The target is phage tail protein E from Paracoccaceae.

Target sequence: MAKMNTIQLADPLKTDSGKPITELEIMKPTSGALRGLQLAMLQAQDVNQLAKLLPRITRPALTSDQVWELDPADLAAIANRVSLFFMTRDQLAMIQIEHQPG

Starting nanobody, numbered sequentially along its chain: EVQLVESGGGVVQPGGSLRLSCAASGSISDIIAMAWYRQAPGKQRELVALISSSGRIKSADSVKGRFTISRVNAKDTVYLQMNSLRPEDTALYYCYMLTLGEGFFYDYWGQGTLVTVSS

Co-folded model of the target and the binder:
């Protein structure tokens, strides 16, 4: 069993009072977490919309400043994981097949 | 915790048939897909057939027309009917399940059941 919502950060985020954030769990957004956001822009991986969404759905919860401090490759990986929550079950089945190791 | 238990593997002659089954037990949340994978010695694990929660089926080209994946009304059991077996179908066959629970995706693998096709 493995959680597929967890991302290991290639460039850990520094924190003021604790150990660096080395991984994030990205949770399925509720309709409330999407409040004030543009769904079409999120599905297009708009960075400004993602920066508003991520504080609402990450564990540990990121601040807005921390989202803008993410390594670009880590942000891209996070955006790809967020996209899974907007896919149909048939699309999810296909993505899982393509991402399974060997 | 969810467990997948495969059965039905064995030794069979070319042209023969086998039916694999996979029973899922435990606290199972929202199933997205169930599938069969196989791995022959020295080769990479490959998808054999998948059935989504909506009933959509996807099969490898090498088994189309010969293998059929299905699910029973219990929804926690998946079968692979294997007909017209060939020596190249010899492999360890794994059950796979993808679920969504409390906003997280989880995948599960069985331990595998061995299928040997030989004369």
């Amino acid at each position: 069993m493995a959680k597929m919502n967890t991302i290991q950060l290639a460039d850990p985020l520094k924190t003021d009072s604790g150990k660096p954030i080395t991984e994030l769990e990205i949770m399925k957004p509720t309709s409330g977490a999407l409040r004030g956001l543009q769904l079409a822009m999120l599905q297009a991986q708009d960075v400004n919309q993602l920066a508003k969404l991520l504080p609402r759905i990450t564990r540990p919860a990121l601040t807005s400043d921390q989202v803008w401090e993410l390594d670009p490759a880590d942000l891209a990986a996070i955006a790809n994981r967020v996209s899974l929550f907007f896919m149909t079950r048939d699309q999810l089945a296909m993505i899982q097949i393509e991402h399974q190791p060997g | 915790e969810v467990q997948l238990v495969e059965s039905g593997g064995g030794v069979v002659q070319p042209g023969g048939s086998l039916r694999l089954s996979c029973a899922a037990s435990g606290s199972i949340s929202d199933i997205i897909a169930m599938a069969w994978y196989r791995q022959a010695p020295g080769k990479q694990r490959e998808l054999v057939a998948l059935i989504s929660s909506s009933g959509r089926i996807k099969s490898a080209d090498s088994v189309k027309g010969r293998f059929t994946i299905s699910r029973v009304n219990a929804k926690d059991t998946v079968y692979l009917q294997m007909n017209s077996l060939r020596p190249e179908d010899t492999a360890l066959y794994y059950c796979y399940m993808l679920t969504l629970g409390e906003g997280f995706f989880y995948d599960y693998w069985g331990q595998g059941t061995l299928v040997t096709v030989s004369s």

All structures and binding effects here are computed estimates, which only experiments could confirm.

Would S52N, in the binder's CDR2, help or hurt the interaction with the target? It is predicted to hurt. Ser52 hydrogen-bonds to the target's Asp90, whereas the Asn52 mutant cannot be placed on the target with confidence. The longer amide may fit poorly where a short hydroxyl side chain sits, though an uncertain pose cannot show this. The starting design remains the incumbent, the best design so far.

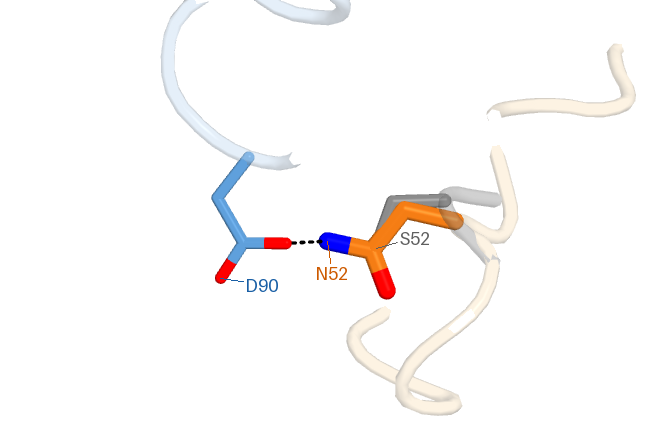
S52N beside the target's Asp90, with the old side chain gray, the new one orange and target residues blue. Dashes in these pictures mark polar contacts in a single prediction; only those that persist from model to model count as bonds in the text.

Should Y96H, at the base of CDR3, be considered a gain-of-binding mutant? No, predicted binding is about the same. Tyr96 rests against the target's Gln100, while the smaller histidine makes no lasting contact. That contact seems to contribute little, and the incumbent stays.

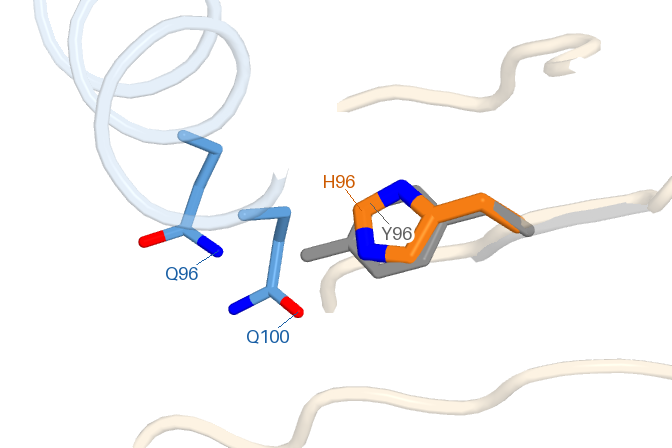
Y96H with the target's Gln96 and Gln100.

Rank the CDR3 mutant L98F against the incumbent: which binds more strongly? The mutant appears far stronger in the prediction. Leu98 lies against the target's Gln96, whereas Phe98 reaches Met4, a flexible hydrophobic partner well suited to an aromatic ring. The neighboring loop also shifts: the binder's Phe104 picks up Met1, and the backbone hydrogen bond from Phe105 moves from the target's Met4 to Ala2. Better nonpolar packing probably underlies the gain, and L98F is carried forward.

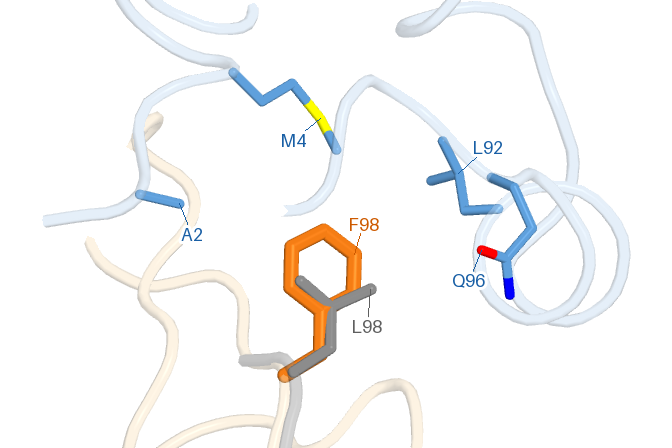
L98F with the target's Ala2, Met4, Leu92 and Gln96.

Would Y96E help or hurt? It hurts predicted binding badly. In this incumbent Tyr96 has no persistent target contact, and neither does the glutamate, so direct contacts do not explain the result. Elsewhere, the binder's Leu100 loses the target's Lys28, and Phe104 loses Met1 and Arg59. Since histidine was tolerated earlier, replacing a ring with a negative charge may unsettle the base of CDR3. Tyr96 is kept.

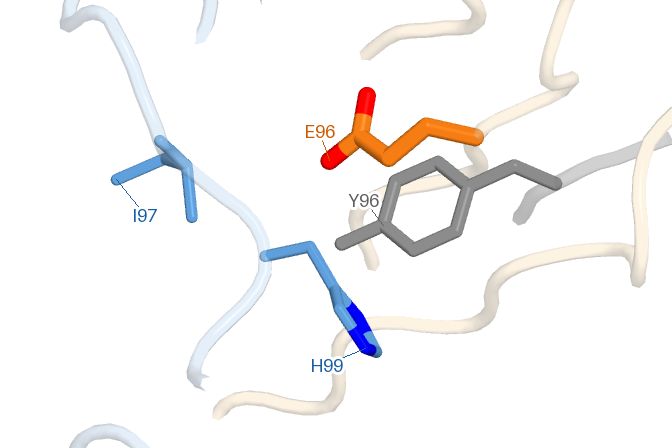
Y96E with the target's Ile97 and His99.

Does R56T, in CDR2, count as a gain-of-binding mutant? No, it is computed to lose binding. Arg56 lies along the target's Asp90 and Met94. Threonine offers Asp90 a hydrogen bond but does not reach Met94. In this design the new bond apparently fails to make up for the long side chain's packing, so the incumbent stands.

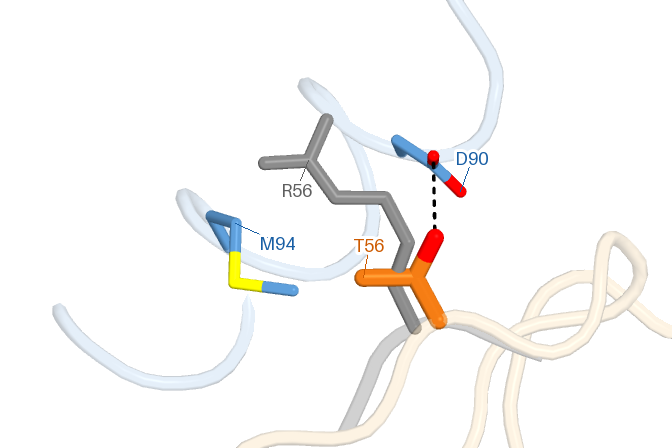
R56T with the target's Asp90 and Met94.

Which binds more strongly, the CDR2 mutant S53Q or the incumbent? The incumbent, by prediction. Ser53 only grazes the target's Arg89, and the longer glutamine merely brushes Arg89 and Asp90. Meanwhile CDR3 loses contacts with the target's Met1 and Ala2. The replacement seems to add bulk without finding a partner, although its own contacts say little about the decline.

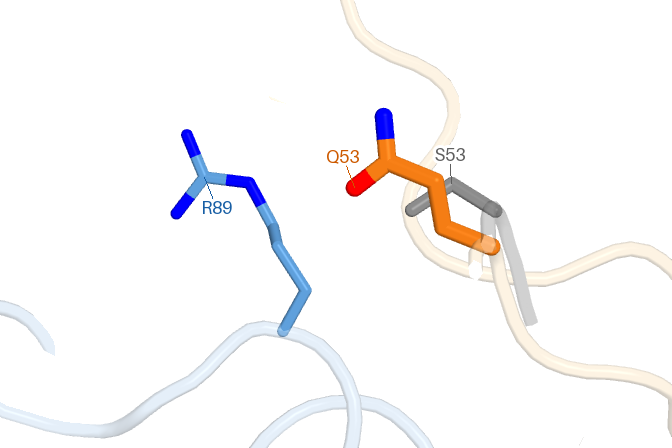
S53Q near the target's Arg89.

Would F104M, in CDR3, help or hurt the interaction? The prediction is that it hurts. Phe104 spreads across the target's Met1, Asn5, Glu25, Met27 and Arg59, of which methionine retains only Asn5 and Met27. A broad, rigid ring probably covers this mixed surface better than a thin, flexible chain. Phe104 stays.

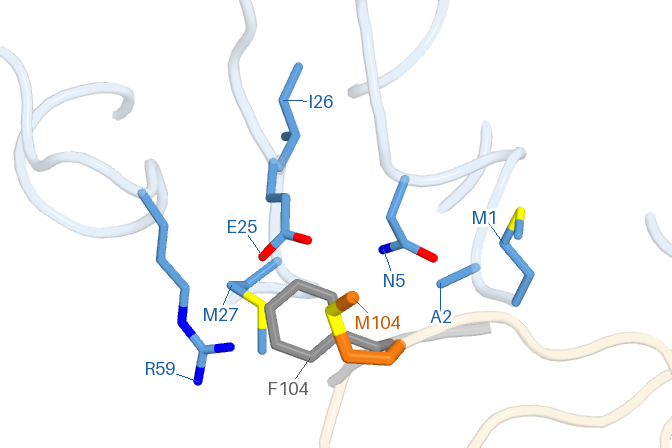
F104M among the target's Met1, Asn5, Glu25, Met27 and Arg59.

Should D30A, in CDR1, be considered a gain-of-binding mutant? No, it suffers a large predicted loss. Asp30 forms a salt bridge with the target's Arg89. Alanine has no charge and holds no contact, and the binder settles in a different pose. This suggests that the charge pair helps orient the incumbent, which is retained.

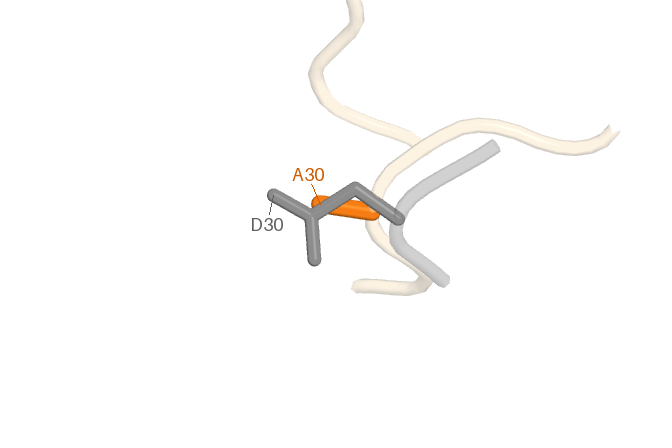
D30A, with the old binder laid onto the new pose and no target residue close enough to draw.

Rank the CDR3 mutant Y106V against the incumbent: which is the stronger binder? The incumbent is expected to be. Tyr106 sits against the target's Met1, while valine only skims Met1 and Ala2. Some contacts form elsewhere, but the binder's Leu50 loses Met94 and Phe104 loses Arg59. The short, branched side chain is probably too small to cover the target's first residue.

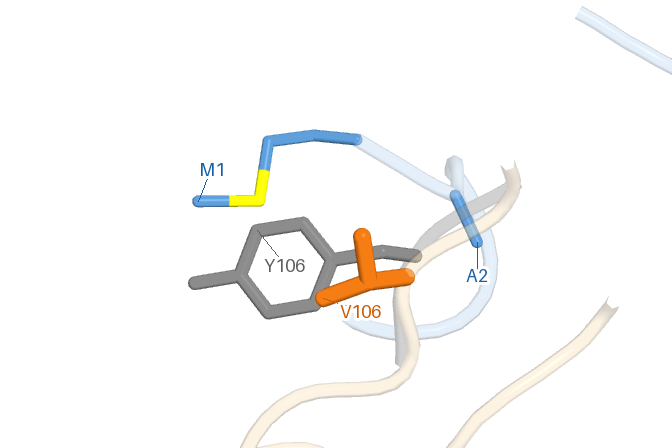
Y106V with the target's Met1 and Ala2.

Would D107V, also in CDR3, help or hurt? It hurts, according to the prediction. Asp107 touches the target's Ala2. Valine contacts Met4 and His99 and makes a backbone hydrogen bond with Ala2, but the binder's Phe104 comes away from Met1 and Arg59. The added contacts may come at the cost of how the whole loop sits. Asp107 is kept.

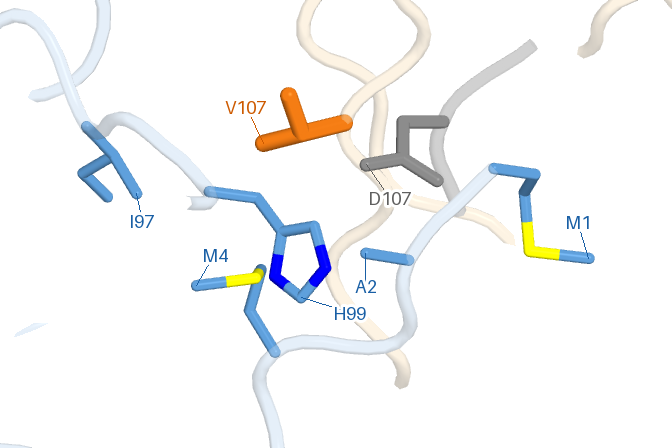
D107V with the target's Ala2, Met4 and His99.

Is D107N a gain-of-binding mutant? No, predicted binding falls sharply. Where Asp107 rests on the target's Ala2, the asparagine mutant yields no reliable pose. The two side chains are nearly the same shape, so the negative charge may matter. Asp107 shows no salt bridge to the target, however, and the contacts leave the cause open. The incumbent holds.

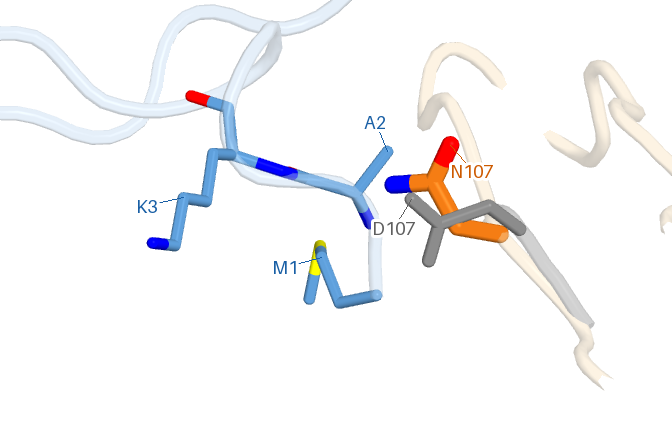
D107N laid onto the earlier design's pose, near the target's Met1, Ala2 and Lys3.

Between the CDR2 mutant S52T and the incumbent, which binds more strongly? The mutant is predicted to be stronger. Threonine keeps serine's hydrogen bond to the target's Asp90 and also packs against that residue. In the binder's framework, Tyr37 gains a hydrogen bond to the target's Gln100, while Ile32 and Ala33 of CDR1 leave Ala93. Unlike asparagine, threonine preserves the short hydroxyl, and its extra methyl probably tightens the fit. S52T joins L98F in the incumbent.

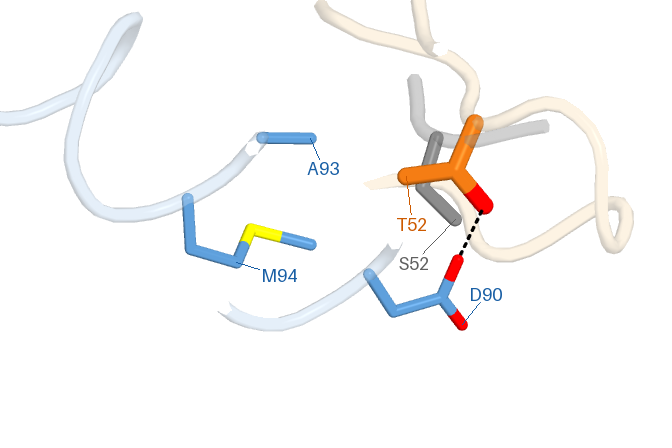
S52T with the target's Asp90, Ala93 and Met94.

Would R56T help or hurt now that Thr52 is present? Neither, really: predicted binding hardly changes. Arg56 here touches only the target's Met94, and threonine trades that for a hydrogen bond to Asp90. The same replacement was costly when arginine also lay against Asp90, so there may now be less to lose. With no gain, Arg56 stays.

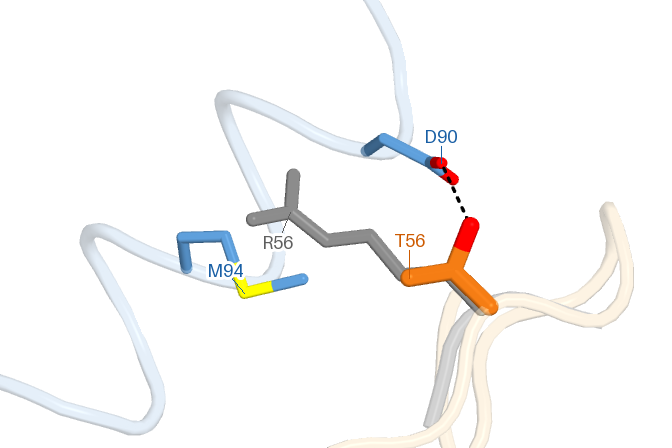
R56T in the Thr52 design, with the target's Asp90 and Met94.

Should F98W be considered a gain-of-binding mutant? No, it loses binding in the prediction. Phe98 contacts the target's Met4, Ala93 and Gln96, and tryptophan keeps these and adds Leu92. However, the binder's Ala35 loses Ile97, and Tyr37 loses its hydrogen bonds to Gln100 and the Ile97 backbone. With leucine also poorer, phenylalanine seems to be the best-fitting size for this space, and it is retained.

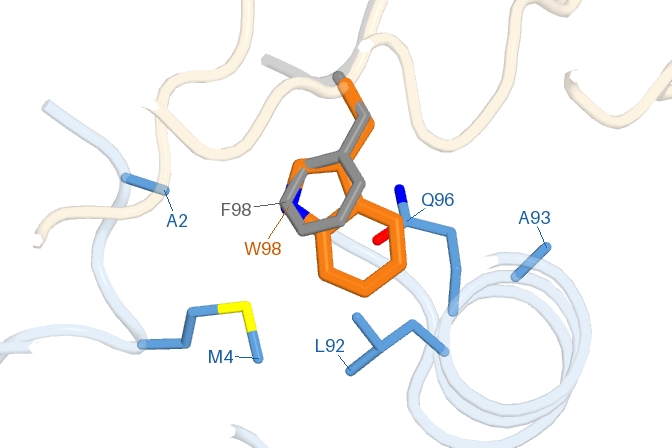
F98W with the target's Met4, Leu92, Ala93 and Gln96.

Rank the CDR3 mutant G103Y against the incumbent: which binds more strongly? The mutant comes out ahead in the prediction. Gly103 interacts through its backbone, hydrogen-bonding to the target's Asn5 and Lys28. Tyrosine gives up the Asn5 bond, keeps the backbone pairing with Lys28 and lays its ring on Met27 and Thr30. Covering surface that glycine leaves bare is the likely benefit. The framework contacts lost with F98W disappear here too, so their loss alone need not be decisive. G103Y is carried forward.

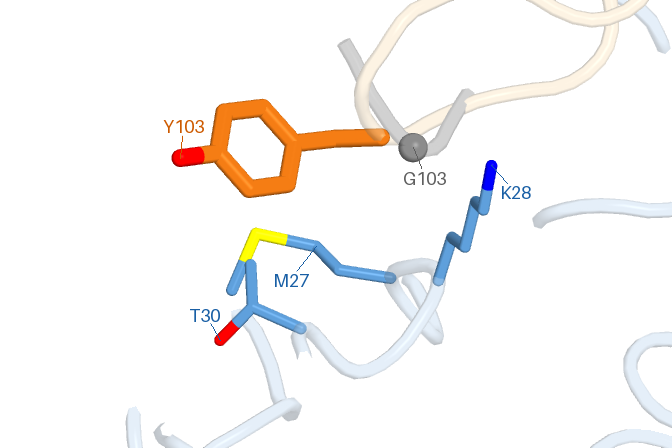
G103Y with the target's Met27, Lys28 and Thr30.

Would F104M help or hurt with Tyr103 beside it? It is predicted to hurt greatly. Methionine now keeps phenylalanine's contacts with the target's Met1, Asn5, Glu25 and Met27, losing only Arg59. That seems a small change for so large a drop, but Arg59 is lost in both F104M mutants. The ring's flat face, and perhaps its attraction to the positively charged arginine, may be hard to replace. The incumbent is unchanged.

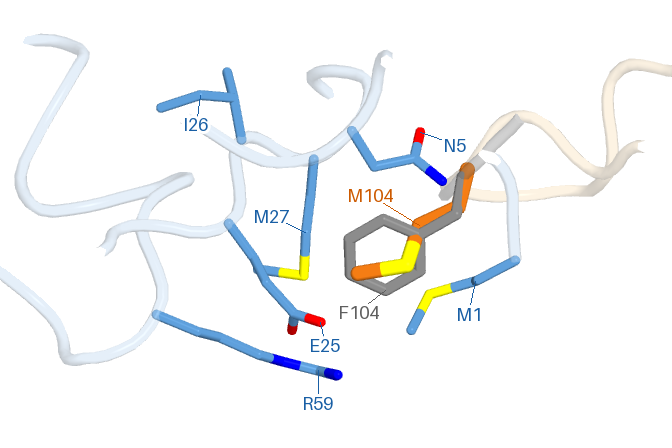
F104M in the Tyr103 design, with the target's Met1, Asn5, Glu25, Met27 and Arg59.

Does D107W qualify as a gain-of-binding mutant? No, its computed binding is far weaker. Asp107 touches just the target's Ala2, whereas tryptophan hydrogen-bonds to Ala2 through its backbone and spreads over Ala2, Lys3, Met4 and His99. Yet the binder's Tyr37, Leu47 and Leu50 lose the target's Gln100, Ile97 and Met94, respectively. The bulky ring may push that face of the nanobody away. Like valine and asparagine, it also removes the negative charge, which could be the shared problem. Asp107 remains.

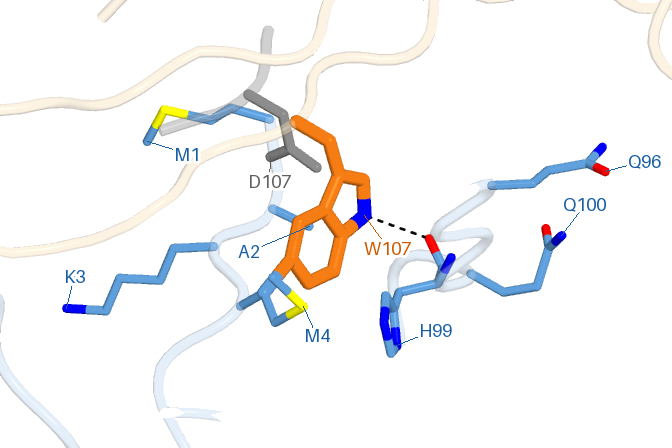
D107W with the target's Ala2, Lys3, Met4 and His99.

Which is the stronger binder, the CDR3 mutant L100G or the incumbent? The incumbent, by a wide predicted margin. Leu100 leans on the target's Lys28, whose long side chain offers a nonpolar stretch, and glycine keeps no contact. The binder's Tyr103 also loses Thr30, and Phe104 loses Met1 and Arg59. Glycine probably removes packing and loosens the loop at once, which a new salt bridge from the binder's Lys58 to the target's Glu98 does not offset.

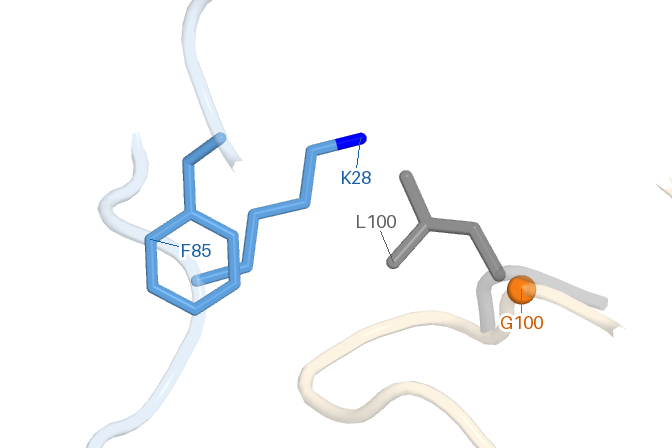
L100G with the target's Lys28 and Phe85.

The best design overall carries S52T/L98F/G103Y. It is predicted to bind far more strongly than the starting nanobody, and its interface is modelled with confidence.

Final sequence: EVQLVESGGGVVQPGGSLRLSCAASGSISDIIAMAWYRQAPGKQRELVALITSSGRIKSADSVKGRFTISRVNAKDTVYLQMNSLRPEDTALYYCYMFTLGEYFFYDYWGQGTLVTVSS

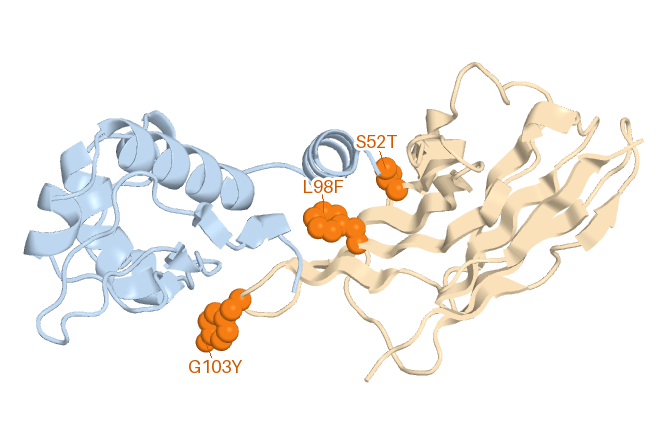
The final complex, with the target pale blue, the binder pale orange and side chains that differ from the start as orange spheres.

Against this target, the predictions favor an aromatic-rich CDR3. Phe98 meets the target's Met4, Leu92 and Gln96, Tyr103 covers Met27 and Thr30, Phe104 spans the surface from Met1 to Arg59, and Tyr106 rests on Met1. The binder's Phe105, never varied, sits among Met4, Leu84, Phe85 and Leu92. Leu100 supplies packing against Lys28, and the loop's backbone pairs with the target's Ala2 and Lys28.

Along the target's helix from Arg89 to Ile97, the predictions favor short hydroxyl side chains facing Asp90, with threonine best at binder position 52 and Ser54 alongside. The binder's Ile32, Leu47 and Leu50 provide nonpolar cover, while position 56 accepts arginine or threonine once Thr52 is present. Aspartate is preferred at binder positions 30 and 107, although the Asp30 salt bridge to Arg89 is not among the final design's contacts and the role of Asp107 is unexplained.

The predictions disfavor trimming the binder's side chains at positions 100, 104 and 106, placing amides at 52 or 53, and putting glutamate at 96. They also disfavor tryptophan at 98 or 107, where touching more of the target comes with weaker predicted binding.